# Side-chain replacements in a nanobody against the LktB peptidase domain

The target was the peptidase C39 domain of the leukotoxin translocation ATP-binding protein LktB from Mannheimia haemolytica.

Target sequence: MEANHQRNDLGLVALTMLAQYHNISLNPEEIKHKFDLDGKGLSLTSWLLAAKSLALKAKHIKKEISRLHLVNLPALVWQDNGKHFLLVKVDTDNNRYLTYNLEQDAPQILSQDEFEACYQGQLILV

Starting nanobody, numbered sequentially along the chain: QVQLQESGGGLVQAGGSLRLSCTTSGFTSDIYVVSWFRQAPGEEREFVGAIILSNGRTYYADSVKGRFTISRDNAKNTFYLQMNSLKTEDTAVYYCAAGNILRLYPGDPSDYQYWGQGTQVTVSS

Computed backbone of the complex, before any changes:
Amino acid sequence: MEANHQRNDLGLVALTMLAQYHNISLNPEEIKHKFDLDGKGLSLTSWLLAAKSLALKAKHIKKEISRLHLVNLPALVWQDNGKHFLLVKVDTDNNRYLTYNLEQDAPQILSQDEFEACYQGQLILV
Amino acid sequence: QVQLQESGGGLVQAGGSLRLSCTTSGFTSDIYVVSWFRQAPGEEREFVGAIILSNGRTYYADSVKGRFTISRDNAKNTFYLQMNSLKTEDTAVYYCAAGNILRLYPGDPSDYQYWGQGTQVTVSS
């Protein structure tokens, strides 16, 4: 039997968590079967189609760091290298970002410098 | 609706052990954190430790690390706080709390949506 590879696709992990946050259950294996067309994880387009199939209203946007405090959170920070994470809070008073590290499956606080080093300017709002 | 009920508090001598229970109901998914907080008279609520429901990872305040352990019994819908090597400064009302991991810092009591009523722990010298 093949092992479950859900953690290897951080987009699928994020979709599962964001759906649950919005009170929508999903079966990750069904989403993977329908939308992971090449077996290499959900592309941006496939992610958005999967969200639509769950009746989640998702929108891919670009947003400067200086404006992230204006964004409805939690949101998915989309990374071109697949190392996505969730942005949970922006703490402008202390110049820090509360994130959820999808790879480590744990909350993480990033300093301004740490966040700037990894943020590529892309979000999916849900 | 998520509900939490603490039990197991009492009087214990310094150096002793005590196990608190937090019986839960109403979780509809595994995106919650269950945490223990404590409050001594005249002080703010202090983070003790947390467990993430989805993966079972635990986190502890430095003041209790190595002495306290959080565990879960899914069959009983119960979380435990095992407190060893107790000190008089551990005397407090202990609360369990739950919140959505995507809305909270685990150590910030103001971020938690659901609370038990607390159980008193008194450590005598």

Nothing was measured in the laboratory: all structures and effects on binding were computed predictions.

## Step 1: I31Y

In the binder's CDR1, Ile31 rested against the target's helical residues Met17, Gln20 and Tyr21. Following I31Y, the modelled complex was about equally stable, so the starting design remained the template, the best design so far. The tyrosine exchanged Tyr21 for target Thr16, and binder Tyr105 reached target Lys89. The larger ring apparently redistributed the packing without improving it.

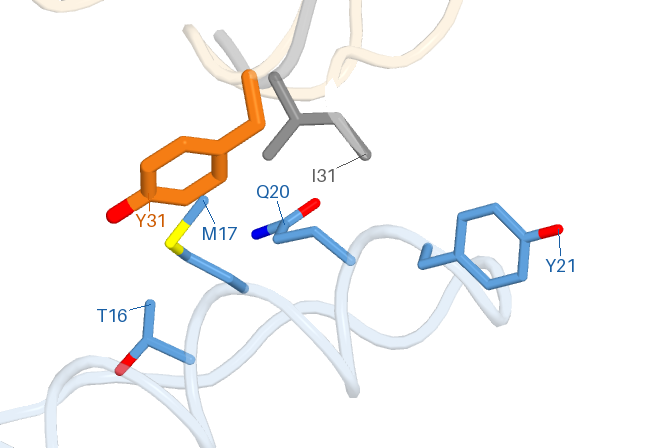
I31Y beside target Thr16, Met17, Gln20 and Tyr21, with the old side chain gray, the new one orange and target residues blue. The close-ups each come from a single predicted structure, whose polar contacts are dashed; the text follows the consensus of the predictions, so the two can differ.

## Step 2: Y59M

Tyr59 of CDR2 only grazed target Ala106 and Pro107. Placed in the template, Y59M left predicted binding about where it was and was not kept. Methionine made no lasting target contact, suggesting that this peripheral position contributed little.

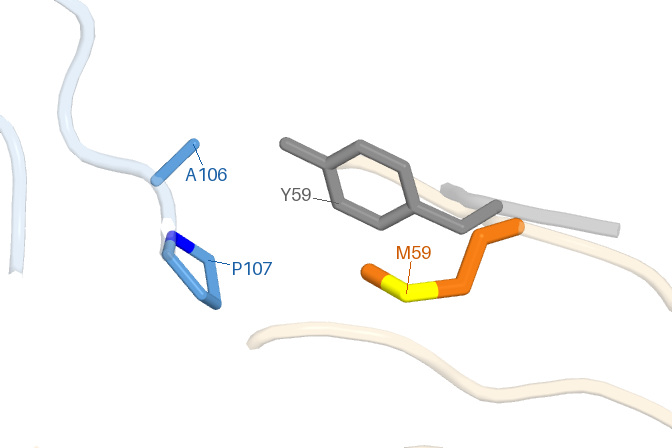
Y59M near target Ala106 and Pro107.

## Step 3: S29N

Ser29 of CDR1 lay against target Gln20. The prediction flagged S29N as a possible affinity gain, and it entered the template. Asparagine preserved the contact and added a hydrogen bond to the backbone of Gln20. A side chain larger than serine may have fitted this site better, whether or not the bond itself mattered.

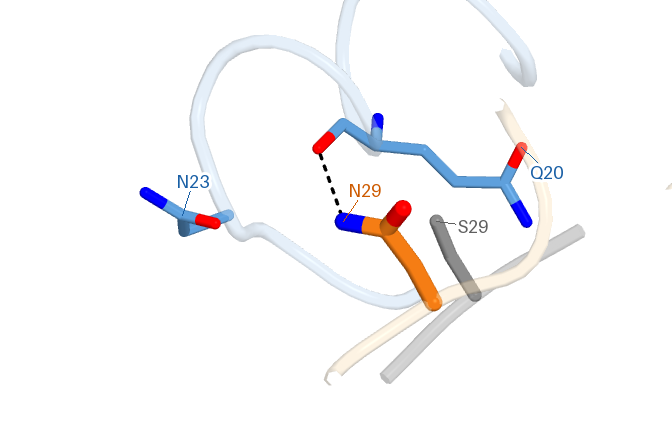
S29N with target Gln20 and Asn23.

## Step 4: R103A

Arg103 of CDR3 leaned on target Tyr21. Relative to the template, R103A was predicted to bind worse and was set aside. Alanine had no steady contact, and the binder shifted: its Asn29 and Ile31 lost their packing against target Gln20, while Asn29 instead used its backbone to bond to target Gln20 and Asn23. Arginine's long side chain had probably helped brace the binder against the aromatic ring.

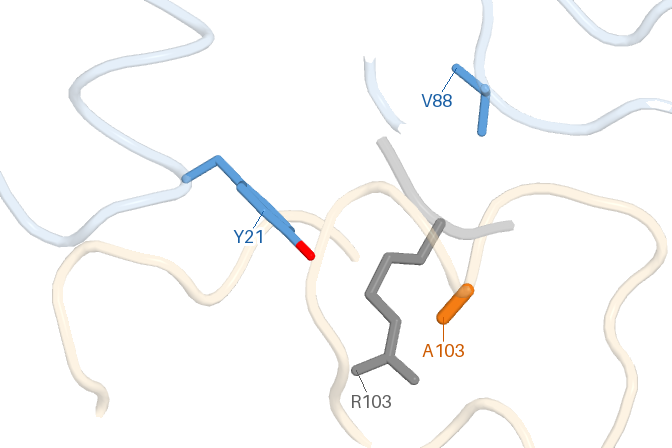
R103A with target Tyr21 and Val88.

## Step 5: N29T

Binder Asn29 touched target Gln20 and hydrogen-bonded to its backbone. N29T appeared to have little effect on computed binding, and asparagine stayed. Threonine kept the packing without the bond, while binder Arg57 gained packing and a hydrogen bond with target His5. Either the original bond was dispensable or the new contact offset its loss.

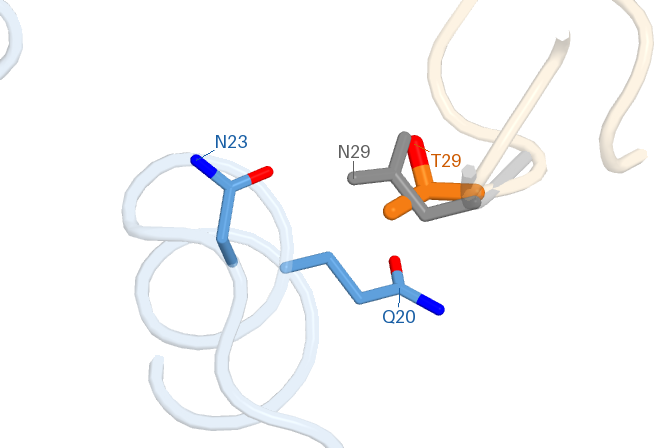
N29T with target Gln20 and Asn23.

## Step 6: N29T, D30I and N100L

Binder Asn29 was bonded to target Gln20, which its neighbor Asp30 merely brushed, and Asn100 of CDR3 sat against target Tyr21. When N29T, D30I and N100L were introduced together, predicted binding declined sharply, and none was retained. The binder could no longer be placed with confidence. Because N29T alone had been tolerated, suspicion fell on the two hydrophobic replacements, whose effects could not be separated.

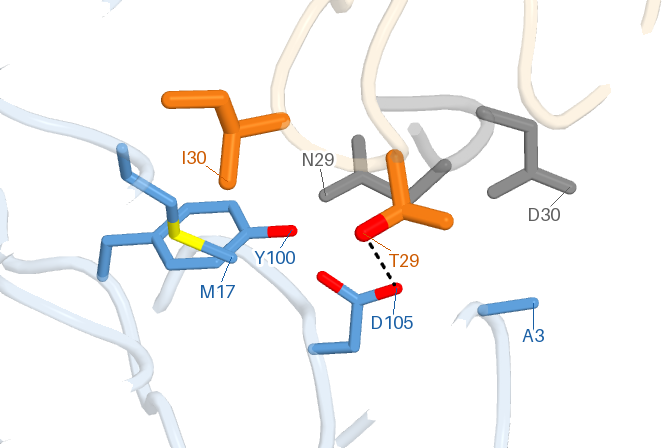
N29T and D30I, with the old binder laid onto the new pose, and target Ala3, Met17, Tyr100 and Asp105.

## Step 7: N100T

This replacement altered only binder Asn100, the neighbor of target Tyr21. Following N100T, the complex was predicted to be far less stable, and the template was unchanged. No reliable binding geometry emerged, so contacts could not explain the loss. Threonine is also small and polar, but it branches close to the backbone and may have disturbed a CDR3 shape that asparagine supported.

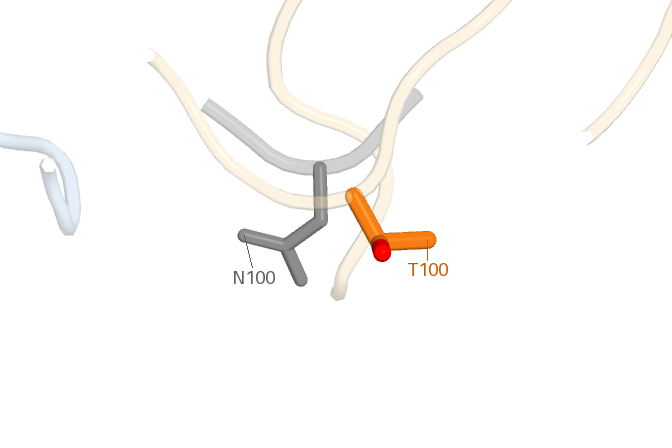
N100T, with the old binder laid onto the new pose and no target residue near enough to draw.

## Step 8: L102A

Leu102 of CDR3 nestled among target Met17, Tyr21, Pro74, Leu86 and Tyr100. Placed in the template, L102A shifted predicted binding very unfavorably and was rejected. The variant had no dependable position on the target. Leucine had probably anchored the loop in this largely hydrophobic pocket, which alanine's methyl group could not fill.

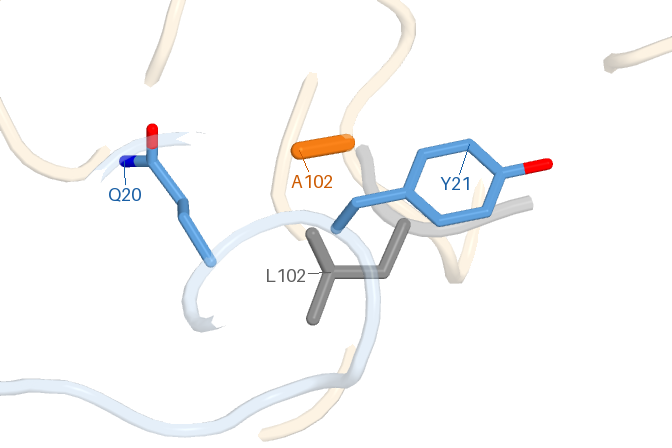
L102A, with the old binder superposed on the new pose, and target Gln20 and Tyr21.

## Step 9: N100W and L104F

In CDR3, Asn100 contacted target Tyr21, while Leu104 skimmed target Val88 and Leu98. N100W with L104F was flagged for a large predicted affinity loss, and neither was kept. The binder's placement became uncertain. The earlier sensitivity of its position 100 made tryptophan the likelier cause, although phenylalanine was not tested alone.

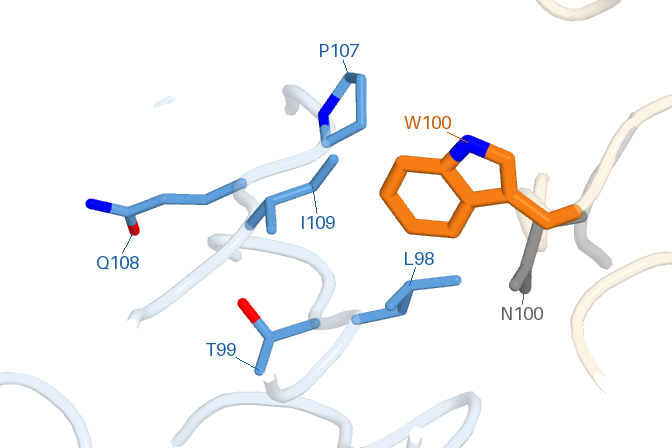
N100W, with the old binder superposed on the new pose, and target Leu98, Thr99, Pro107, Gln108 and Ile109.

## Step 10: N100Y

Here tyrosine took the place of binder Asn100 beside target Tyr21. Relative to the template, N100Y was expected to bind worse, so asparagine remained. The new ring still met Tyr21, but contacts changed elsewhere. Binder Leu102 reached target Leu18, binder Asp108 formed a salt bridge with target Lys89, and binder Tyr105 traded target Leu98 for Pro107. Binder Asn29 also lost its hydrogen bond. Accommodating the ring may have cost more than the added contacts returned.

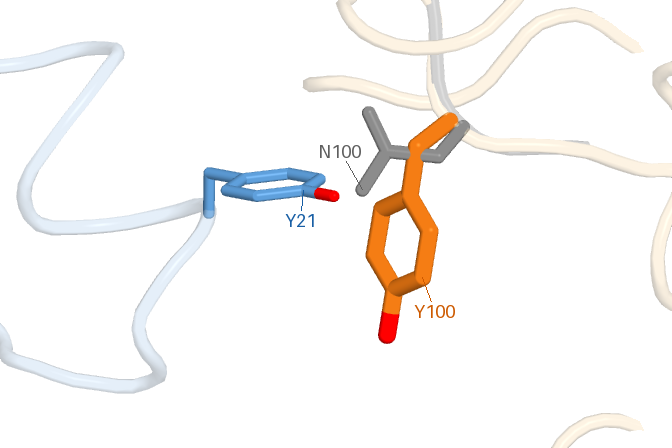
N100Y beside target Tyr21.

## Step 11: N29F, I31L and P106I

In the template, Asn29 bonded to target Gln20, Ile31 touched target Gln20 and Tyr21, and Pro106 lay on target Pro107. Together, N29F, I31L and P106I appeared to improve modelled binding, and all were carried forward.

Phe29 gave up the hydrogen bond but spread across target Gln20, Asn23 and Ser25. Leu31 added target Met17 to that position's contacts, whereas Ile106 scarcely reached Pro107. Broader coverage of the target helix and adjoining loop was a plausible reason, but no single replacement could be credited.

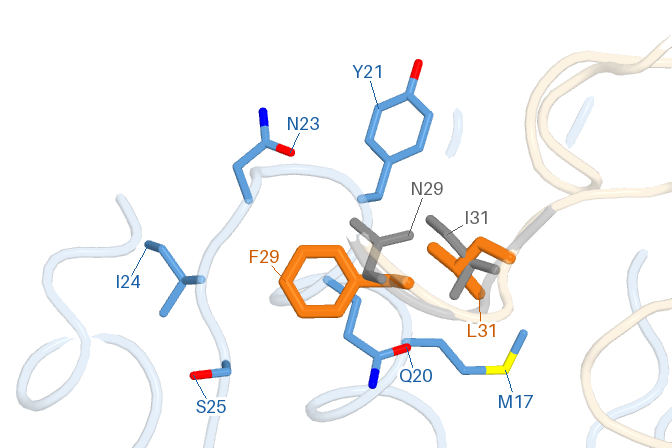
I31L and N29F with target Met17, Gln20, Tyr21, Asn23, Ile24 and Ser25.

## Step 12: F29Q, I101F and Y105M

Binder Phe29 covered target Gln20, Asn23 and Ser25. In CDR3, Ile101 met target Tyr100 and Pro107, and Tyr105 met target Leu98 and Ile109. When F29Q, I101F and Y105M were introduced, predicted binding declined, and the template stood.

Gln29 hydrogen-bonded to target Asn23 and the Gln20 backbone, and binder Arg103 to the backbone of target Leu73. However, Phe101 exchanged Pro107 for target Met17, which binder Leu31 no longer touched, and Met105 contacted only target Arg96. Lost hydrophobic packing may have outweighed the new bonds, though the responsible replacement was not isolated.

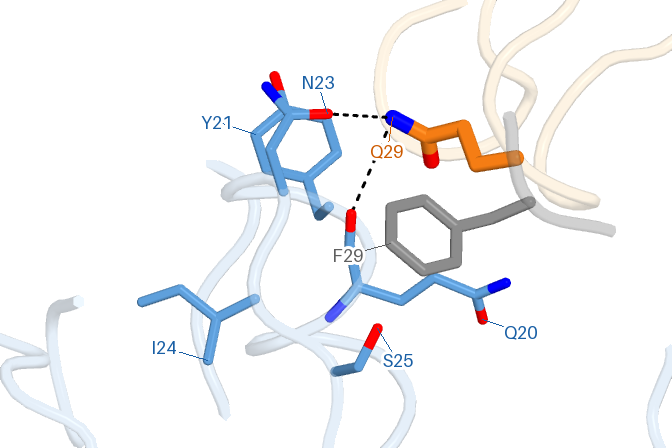
F29Q with target Gln20, Tyr21, Asn23, Ile24 and Ser25.

## Step 13: S54R and Y105F

Ser54 of CDR2 hardly reached target Tyr100, while binder Tyr105 rested on the target's strand residues Leu98 and Ile109. Following S54R and Y105F, the modelled complex was slightly more stable, and both joined the template.

Arg54 formed a salt bridge with target Asp105, hydrogen-bonded to target Tyr100 and lay against target Met17. Phe105 kept the tyrosine's contacts and added target Lys89, Asp91 and Arg96. Charge pairing, closer seating of a ring without its hydroxyl, or both could have supplied the small gain.

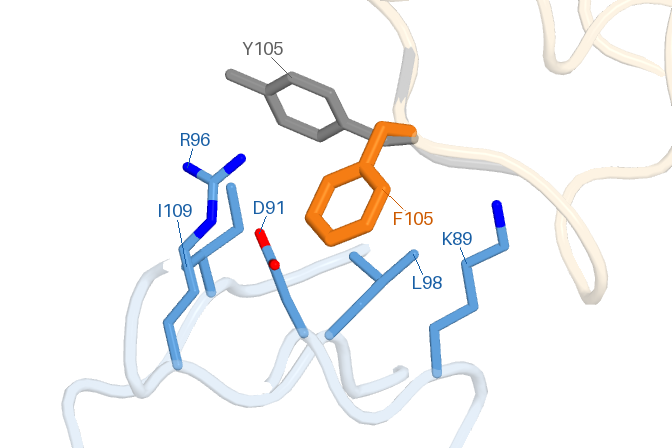
Y105F among target Lys89, Asp91, Arg96, Leu98 and Ile109.

## Step 14: F29N

Binder Phe29, lying across target Gln20, Asn23 and Ser25, was returned to asparagine. In this template, F29N left predicted binding essentially where it was, and phenylalanine stayed. Asn29 touched only Gln20 but regained the bond to its backbone. Elsewhere, binder Arg54 lost its bond to target Tyr100, and binder Leu102 lost contact with target Met17. A polar contact and broader packing seemed to be comparable options at position 29.

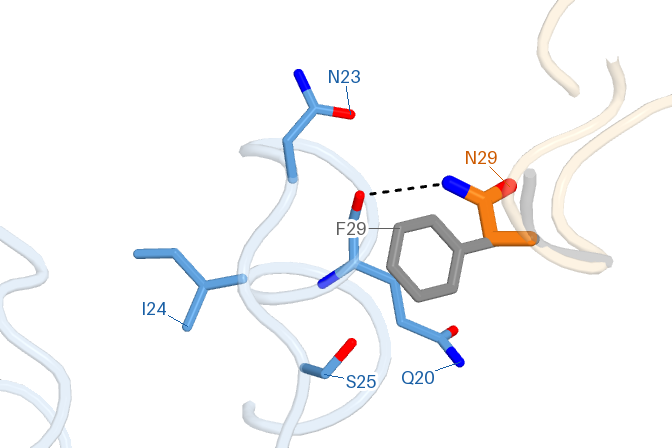
F29N with target Gln20, Asn23, Ile24 and Ser25.

## Step 15: F29N and L31N

The same replacement of Phe29 was paired with one at binder Leu31, which contacted target Met17, Gln20 and Tyr21. The prediction flagged F29N with L31N as a possible slight affinity loss, and the pair was not adopted. Both asparagines hydrogen-bonded to Gln20, but the leucine's packing vanished, and binder Phe105 lost target Lys89, Arg96 and Leu98. Since F29N alone had been neutral, the cost probably came from placing a polar group against the helix's hydrophobic side chains.

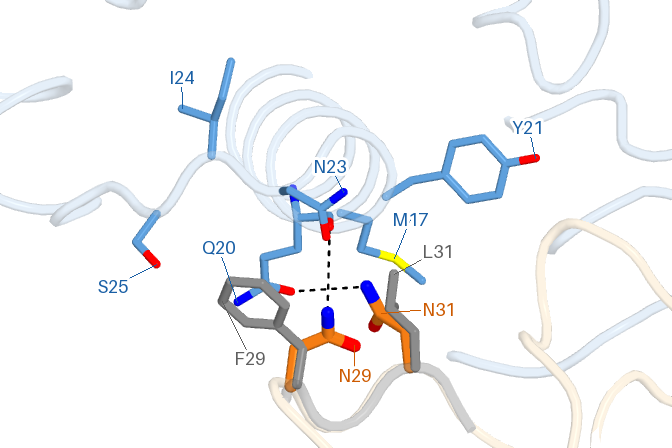
F29N and L31N with target Met17, Gln20, Tyr21, Asn23, Ile24 and Ser25.

## The final template

The best design came from step 13 and differed from the start by S29F, I31L, S54R, Y105F and P106I. It was predicted to bind far better than the starting nanobody, and its interface was modelled with confidence.

Final sequence: QVQLQESGGGLVQAGGSLRLSCTTSGFTFDLYVVSWFRQAPGEEREFVGAIILRNGRTYYADSVKGRFTISRDNAKNTFYLQMNSLKTEDTAVYYCAAGNILRLFIGDPSDYQYWGQGTQVTVSS

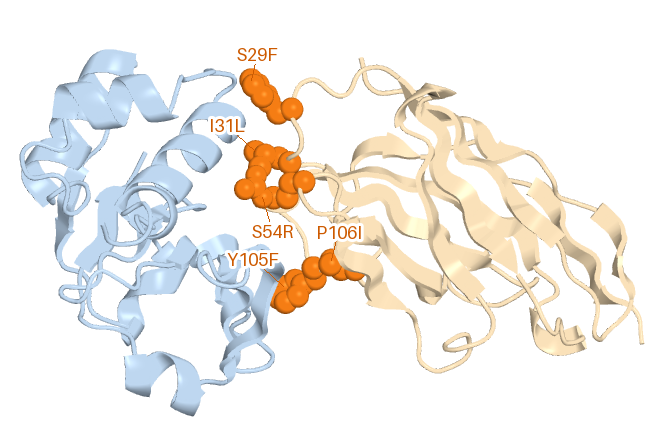
The whole final complex, with the target pale blue, the binder pale orange and side chains that differ from the start as orange spheres.

## What the target asked of a binder

The predictions favored a CDR3 with Leu102 in the target's hydrophobic pocket and with Asn100 and Arg103 against target Tyr21. The best design also placed aliphatic Ile101 on target Tyr100 and Pro107, and aromatic Phe105 across the target's strands, although neither position was varied alone.

Polar contacts surrounded this core. Binder Arg54 and Asn55 engaged target Asp105, binder Arg57 bonded to the backbone of the same loop, and binder Asp111 paired with target Lys89. Their individual contributions remained untested. In CDR1, position 31 appeared to prefer a hydrophobic or aromatic side chain, whereas position 29 accepted asparagine, threonine or phenylalanine.

The predictions argued most strongly against shrinking binder Leu102 or replacing Asn100, plainly against trimming Arg103, and mildly against a small polar residue at position 31. Added hydrogen bonds were no assurance of better predicted binding when they came with a loss of hydrophobic packing.